An antibody Fv against ferrous iron transport protein A, one change at a time

We start with an antibody Fv that sits across strands and loops of ferrous iron transport protein A from Calditrichota, with both chains touching the target. Every structure and outcome here is computed, a model's prediction of binding with no measurement behind it.

Our target: MKKDKPTKILPLSELKPGEEGTISEISDDFDSQDRLMELGLNRGTPVRVIKYAPLGDPMEINIRGYYLSIRKDMARHIRVRRRRRGRHFGN

Our starting design: VH: EVQLLESGGGLVQPGGSLRLSCAASGFTISKYAMSWVRQAPGKGLEWVSAIDEDGGDTYYADSVKGRFTISRDNSKNTLYLQMNSLRAEDTAVYYCAKLQFGRDYWGQGTLVTVSS VL: DIQMTQSPSSLSASVGDRVTITCRASQSIYNVLNWYQQKPGKAPKLLIYAADTLRSGVPSRFSGSGSGTDFTLTISSLQPEDFATYYCQQQYDEFQLTFGQGTKVEIK

Backbone model:
């Protein structure tokens, strides 16, 4: 039988602390796309949300073992597939 | 200039087959999932099928599952739709499209008419 | 399967009017929704993505709002070139990209 592949995607800015996802796509109508890709935010890359600042923005994420602070107005242009269960990024 | 150009439409009898092609220029389809979307005369848009960038996964609307097969040849920058066991309700303009986040590209469409 | 329901099915309006079209999803799709414009004999054209983000080159009289299940497209001052059918489309399912049934906008 064929394996179910998750097809649902949501903006990175909608993940909560402790949630993990895999980057699906970055908007190609977004002027900072290349900069985000240079920071390692590429399709297939696992990402975990660590925390939000007290006012809810920016957000801190872990990507390949590195921590990155990213504003929500940038993170909304990054789509992720949420993982079924949280686990450590980089396993 | 980005262009998607569909071909292979025409008149076919119920139960017949057609193969649609979509030639892309101005961008490389191998980087993107690609879709077929159809529109029956006077009706709305209906998503038909999608294929991921390397062809490993294919997806179909229930109305066409088992009868249509999407495929791609990335070396020719071309998307295909093999349509078998055609029915009158498959009559539509068929669009080839890149429908990913941010920018979309659509062809001009090719008309498929299924009539006896 | 995610169903998208638009309202109204059609409307008539005058140049300069404010036009509002709504779209309801059968389940939460966050902000993962597009609005398209289609003129007769032409392919659809993307106006708004991510519910509220105006695509580059689209006039500022178009705006989108909403999240979750309820979404709105607004044309603040209708122009003659805005005669078209408008579709919402969910992209929350990355590959099964269902559309609303469309809203035809006619000028009086």
């Amino acid at each position: 039988m064929k394996k179910d592949k998750p097809t649902k995607i949501l903006p990175l800015s909608e993940l909560k602390p402790g949630e993990e996802g895999t980057i699906s796509e970055i908007s190609d109508d977004f002027d900072s796309q290349d900069r985000l890709m240079e920071l390692g935010l590429n399709r297939g890359t696992p990402v975990r949300v660590i925390k939000y600042a007290p006012l809810g923005d920016p957000m801190e994420i872990n990507i390949r073992g590195y921590y990155l602070s990213i504003r929500k107005d940038m993170a909304r242009h990054i789509r992720v597939r949420r993982r079924r269960r949280g686990r450590h990024f980089g396993n | 200039e980005v262009q998607l150009l569909e071909s292979g439409g025409g008149l076919v009898q119920p139960g017949g087959s057609l193969r649609l092609s979509c030639a892309a220029s101005g961008f490389t389809i191998s980087k993107y999932a690609m879709s077929w979307v159809r529109q029956a005369p006077g009706k709305g848009l209906e998503w038909v099928s999608a294929i991921d960038e390397d062809g490993g996964d294919t997806y179909y609307a229930d109305s066409v599952k088992g009868r249509f097969t999407i495929s791609r040849d990335n070396s020719k920058n071309t998307l295909y739709l093999q349509m078998n066991s055609l029915r009158a309700e498959d009559t539509a303009v068929y669009y080839c499209a890149k429908l990913q986040f941010g920018r979309d590209y659509w062809g001009q469409g090719t008309l498929v008419t299924v009539s006896s | 399967d995610i169903q998208m329901t638009q309202s109204p099915s059609s409307l008539s309006a005058s140049v300069g009017d404010r036009v509002t079209i709504t779209c309801r999803a059968s389940q939460s799709i966050y902000n993962v929704l597009n609005w398209y414009q289609q003129k007769p004999g032409k392919a659809p054209k993307l106006l708004i993505y991510a519910a509220d983000t105006l695509r580059s080159g689209v006039p500022s009289r178009f705006s989108g709002s909403g999240s979750g299940t309820d979404f709105t497209l607004t044309i603040s001052s209708l122009q003659p070139e805005d005669f078209a059918t408008y579709y919402c489309q969910q992209q929350y399912d990355e590959f099964q990209l269902t559309f609303g049934q469309g809203t035809k906008v006619e000028i009086k």

Numbering runs sequentially along each chain, not by an antibody convention. Heavy CDR-H3 lies along the target from Glu25 to Asp29, with heavy Phe101 nestled against it and heavy Lys98 and Arg103 pairing with its aspartates. Light CDR-L3 runs beside target Thr7 to Ile9, backbone bonded to backbone, while CDR-L2 meets target Arg76. At each step we compare a change with the best design so far, which we call the reference.

We begin with light V32D, in CDR-L1, and per the model, binding moves sharply downward. The valine only grazes target Ile9, Leu10, Pro11 and Arg79, yet with aspartate the model cannot place the antibody with any confidence. We have no reliable contacts to read, but a charge is probably unwelcome among these mostly nonpolar neighbors.

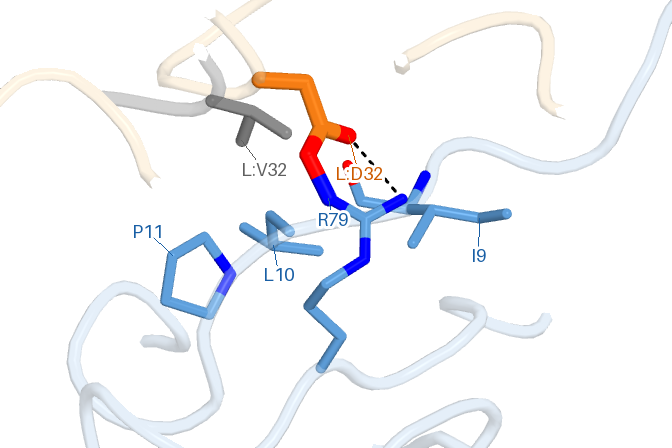
Light V32D beside target Ile9, Leu10, Pro11 and Arg79, with the old side chain gray, the new one orange and the target's residues blue. Dashes in these pictures mark polar contacts in a single prediction; only those that persist from model to model count as bonds in the text.

Light T53G, in CDR-L2, weakens predicted binding. Threonine hydrogen bonds to target Arg76, whereas glycine makes no lasting contact. The backbone of light Ala50 picks up that arginine, but light Tyr49 loses its bond to target Ser27, and heavy Arg103 loses one to target Asp28. Removing the side chain may also loosen the loop.

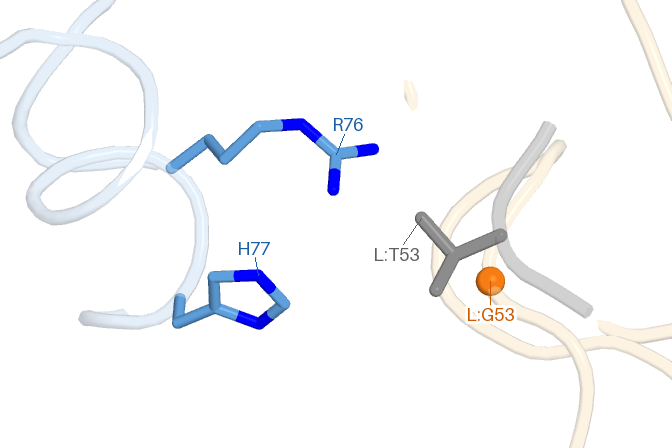
Light T53G with target Arg76 and His77.

The heavy Y59R mutant should bind about as well as the reference. This CDR-H2 tyrosine rests against target Thr7, while arginine reaches instead for the backbone of target Lys2. It looks like an even trade, and we keep the tyrosine.

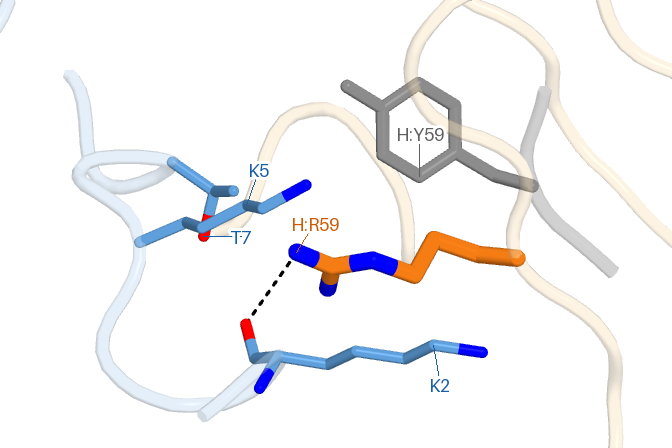
Heavy Y59R near target Lys2, Lys5 and Thr7.

With heavy Y59F, modelled binding moves neither up nor down to speak of. Phenylalanine lacks the hydroxyl and holds no steady contact with the target, which suggests that the tyrosine's touch on target Thr7 is worth little.

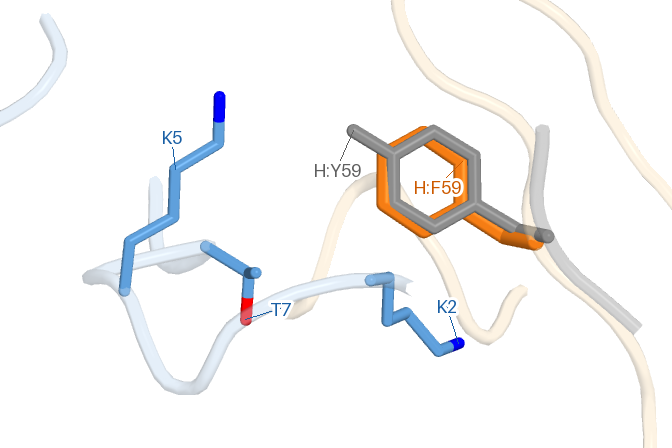
Heavy Y59F near target Lys2, Lys5 and Thr7.

Light Q91E, in CDR-L3, lowers predicted affinity. You might find that surprising, because a hydrogen bond to target Arg79 becomes a salt bridge. But a carboxylate is costly to strip of water, and the bridge may not repay that. Heavy Arg103 also loses its backbone's bond to target Asp28.

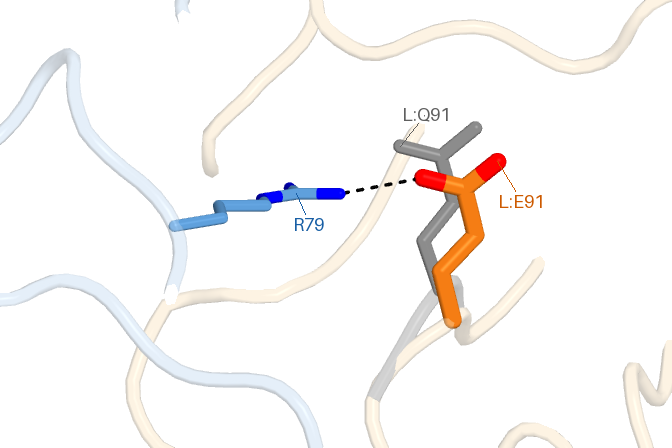
Light Q91E with target Arg79.

The heavy Q100K mutant should bind more avidly than the reference. In CDR-H3, glutamine hardly reaches target Glu25, whereas lysine lies against it. No salt bridge appears, but a long, positive side chain plausibly suits this acidic stretch. We carry Lys100 forward in a new reference.

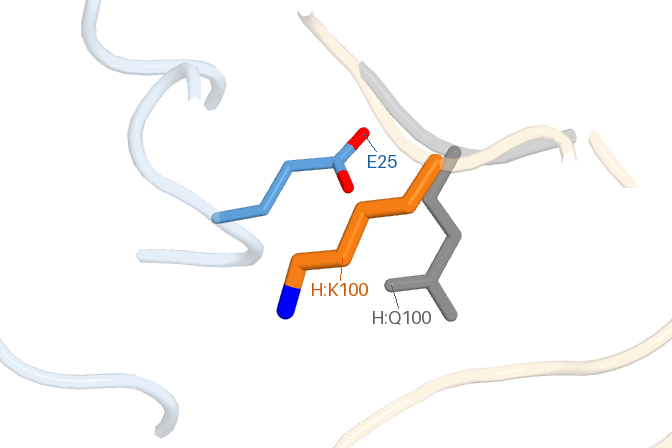
Heavy Q100K with target Glu25.

Per the model, light Y92K sends binding downward. Both residues in this CDR-L3 position bond to target Ile9 through the backbone and touch target Lys8, but only tyrosine also packs against Ile9. We have probably lost useful nonpolar cover while setting one positive charge beside another.

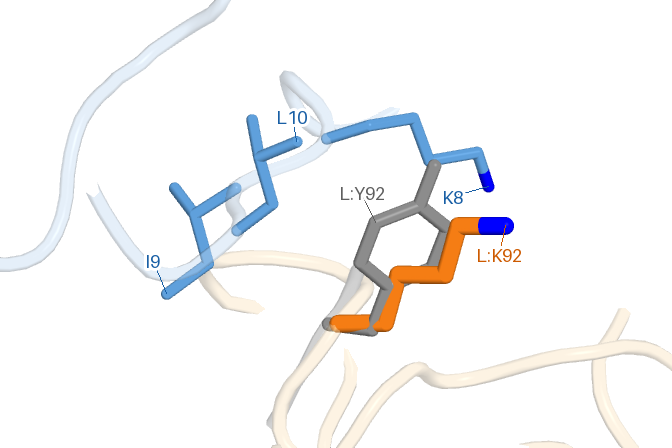
Light Y92K with target Lys8, Ile9 and Leu10.

Light E94F, further along that loop, weakens predicted binding. Phenylalanine keeps the backbone bond to target Thr7 and the contact with Ile9, but gives up packing against Thr7 and the glutamate's salt bridge to Arg81. The missing charge is the likely cost.

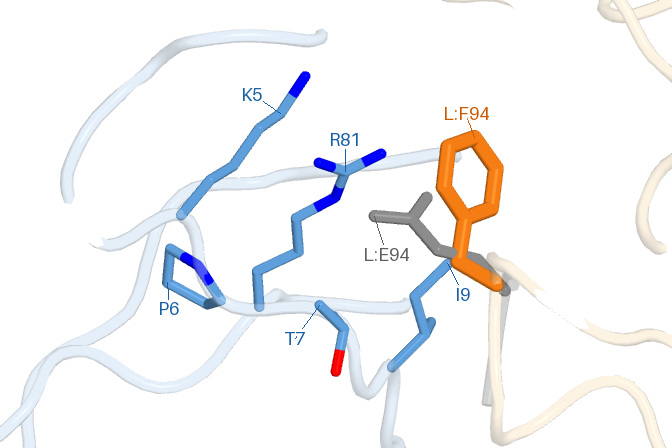
Light E94F with target Lys5, Pro6, Thr7, Ile9 and Arg81.

The light R55Q mutant should bind much as the reference does. Arginine and glutamine alike only brush target Asp29, so the charge at this CDR-L2 position seems to add little. The arginine stays.

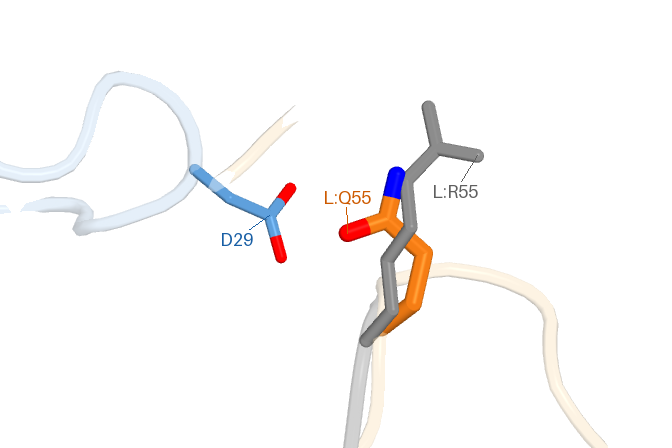
Light R55Q with target Asp29.

After heavy F101L, computed binding drops. The phenylalanine lies against target Glu25, Ile26, Ser27, His77 and Arg79, and its backbone bonds to Glu25 and Asp28. Leucine lets go of Ile26, His77 and Asp28, and light Gln91 loses its hydrogen bond to target Arg79. Leucine seems to lack the ring's reach while offering no polar group in exchange.

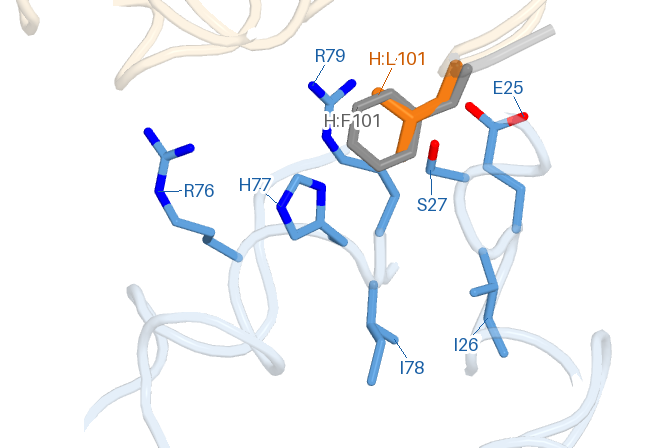
Heavy F101L with target Glu25 to Ser27 and Arg76 to Arg79.

Heavy F101Q has essentially no effect on predicted binding. Glutamine also loses target Ile26 and the backbone bond to Asp28, but its amide can do what leucine cannot, and it hydrogen bonds to Arg79 and the backbone of His77. Those bonds apparently make up for the ring. With nothing gained, we keep the phenylalanine.

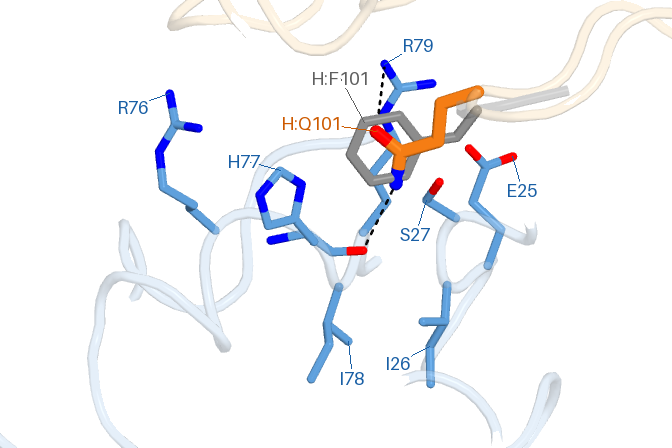
Heavy F101Q with target Glu25 to Ser27 and Arg76 to Arg79.

The light N31D mutant should hold the target more tightly than the reference. The CDR-L1 asparagine only skims target Pro11 and Arg76, while aspartate, nearly the same shape, forms a salt bridge with Arg76. That is the simplest explanation, although heavy Asp54 also gains bridges to target Lys5 and Arg43. Asp31 joins heavy Lys100 in the reference.

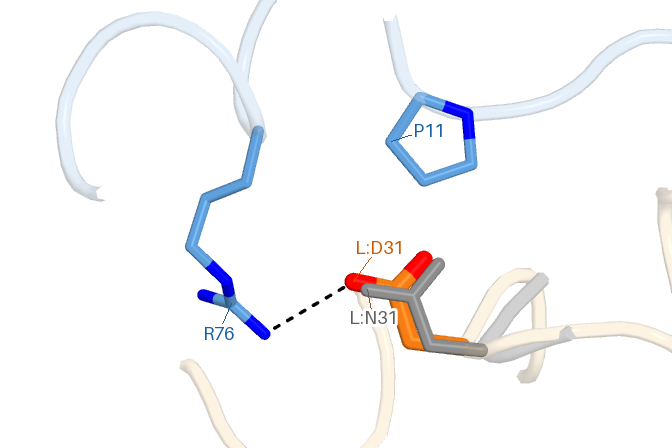
Light N31D with target Pro11 and Arg76.

With light R55K, the model leaves binding about where it is. Lysine makes the salt bridge to target Asp29 that arginine does not, but heavy Arg103 loses its own bridge to that residue. The aspartate seems merely to have changed partners, and the reference stands.

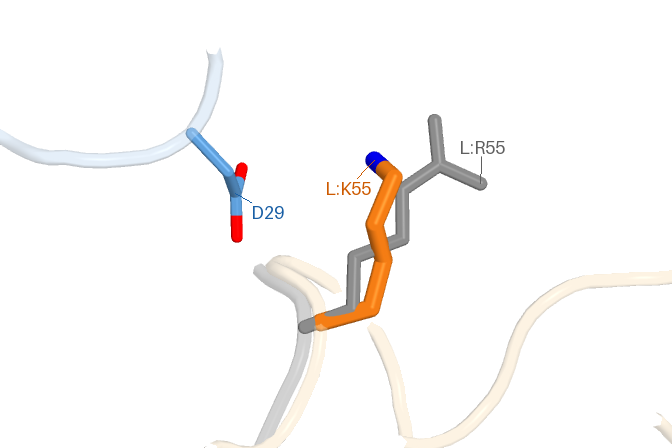
Light R55K with target Asp29.

Light D52N, in CDR-L2, makes little difference to predicted binding. Its salt bridge to target Arg76 becomes a hydrogen bond, which may be enough now that light Asp31 supplies a negative charge there. We retain Asp52.

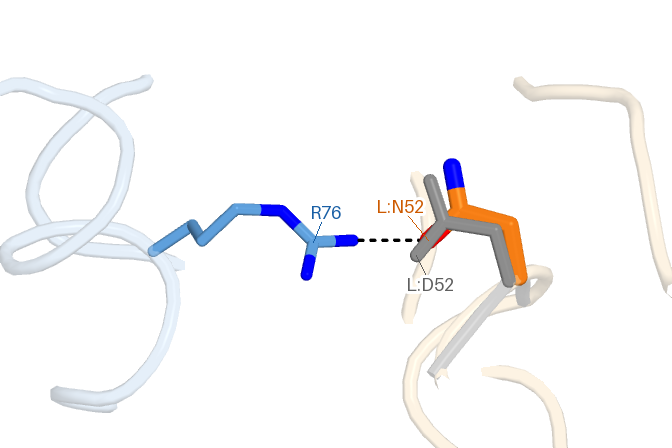
Light D52N with target Arg76.

The light V32L mutant is expected to bind more avidly than the reference. By now the valine leans on target Arg79, and the longer leucine extends that contact to Ile9 and Pro11. Heavy Asp54 loses its salt bridges along the way, yet the design comes out ahead. Taken with the aspartate we saw here, this suggests a nonpolar patch with room to fill. Leu32 goes into the reference.

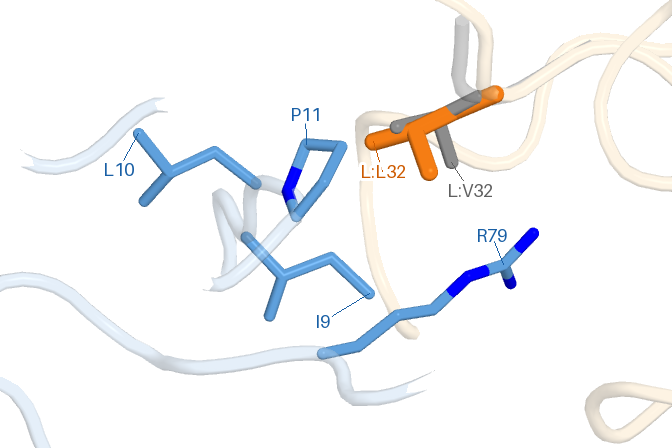
Light V32L with target Ile9, Leu10, Pro11 and Arg79.

Per the model, light E94I moves binding downward. In this reference, the glutamate bridges to target Arg43 and Arg81 and hydrogen bonds to Ser24. Isoleucine loses all of that, keeping only the backbone bond to Thr7 and the contact with Ile9. As with phenylalanine, a nonpolar side chain appears to be a poor substitute for the acid.

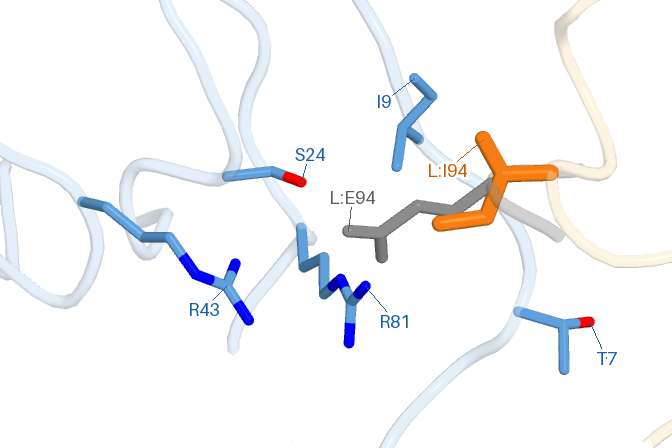
Light E94I with target Thr7, Ile9, Ser24, Arg43 and Arg81.

So our best design carries heavy Q100K and light N31D/V32L. It is predicted to bind far better than the start, and the model is confident in its interface.

Here is that design: VH: EVQLLESGGGLVQPGGSLRLSCAASGFTISKYAMSWVRQAPGKGLEWVSAIDEDGGDTYYADSVKGRFTISRDNSKNTLYLQMNSLRAEDTAVYYCAKLKFGRDYWGQGTLVTVSS VL: DIQMTQSPSSLSASVGDRVTITCRASQSIYDLLNWYQQKPGKAPKLLIYAADTLRSGVPSRFSGSGSGTDFTLTISSLQPEDFATYYCQQQYDEFQLTFGQGTKVEIK

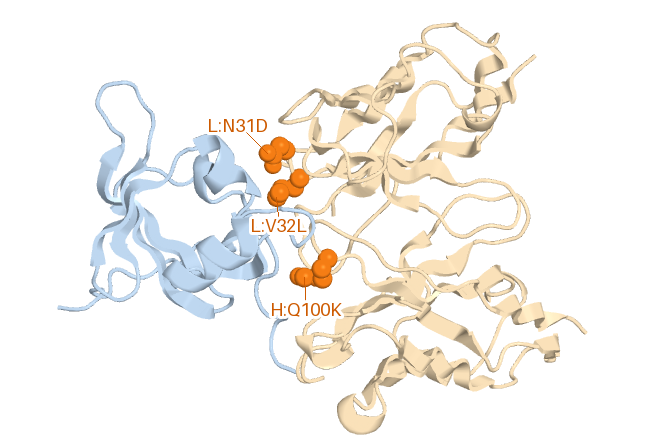
The whole final complex, with the target pale blue, the binder pale orange and the side chains that differ from the start as orange spheres.

What, then, does this target want? The predictions favor a binder that follows its backbone in two places, with CDR-L3 along target Thr7 to Ile9 and CDR-H3 along Glu25 to Asp29. On that acidic stretch they favor lysine at heavy 100, alongside heavy Lys98 and Arg103, which we have not varied. For the target's arginines they favor aspartate at light 31 and threonine at light 53, both facing Arg76, and glutamate at light 94, facing Arg43 and Arg81. Around target Ile9 and Pro11 they favor nonpolar bulk, from leucine at light 32 and tyrosine at light 92. Heavy 101 does well with either phenylalanine or a hydrogen-bonding glutamine, while heavy 59 and light 52 and 55 tolerate the substitutions we have seen.

The predictions argue against an acid at light 32 above all, and against lysine at light 92, glycine at light 53, leucine at heavy 101 and nonpolar side chains at light 94. Nor is every salt bridge worth having: facing target Arg79, the model prefers light 91 to stay a neutral glutamine.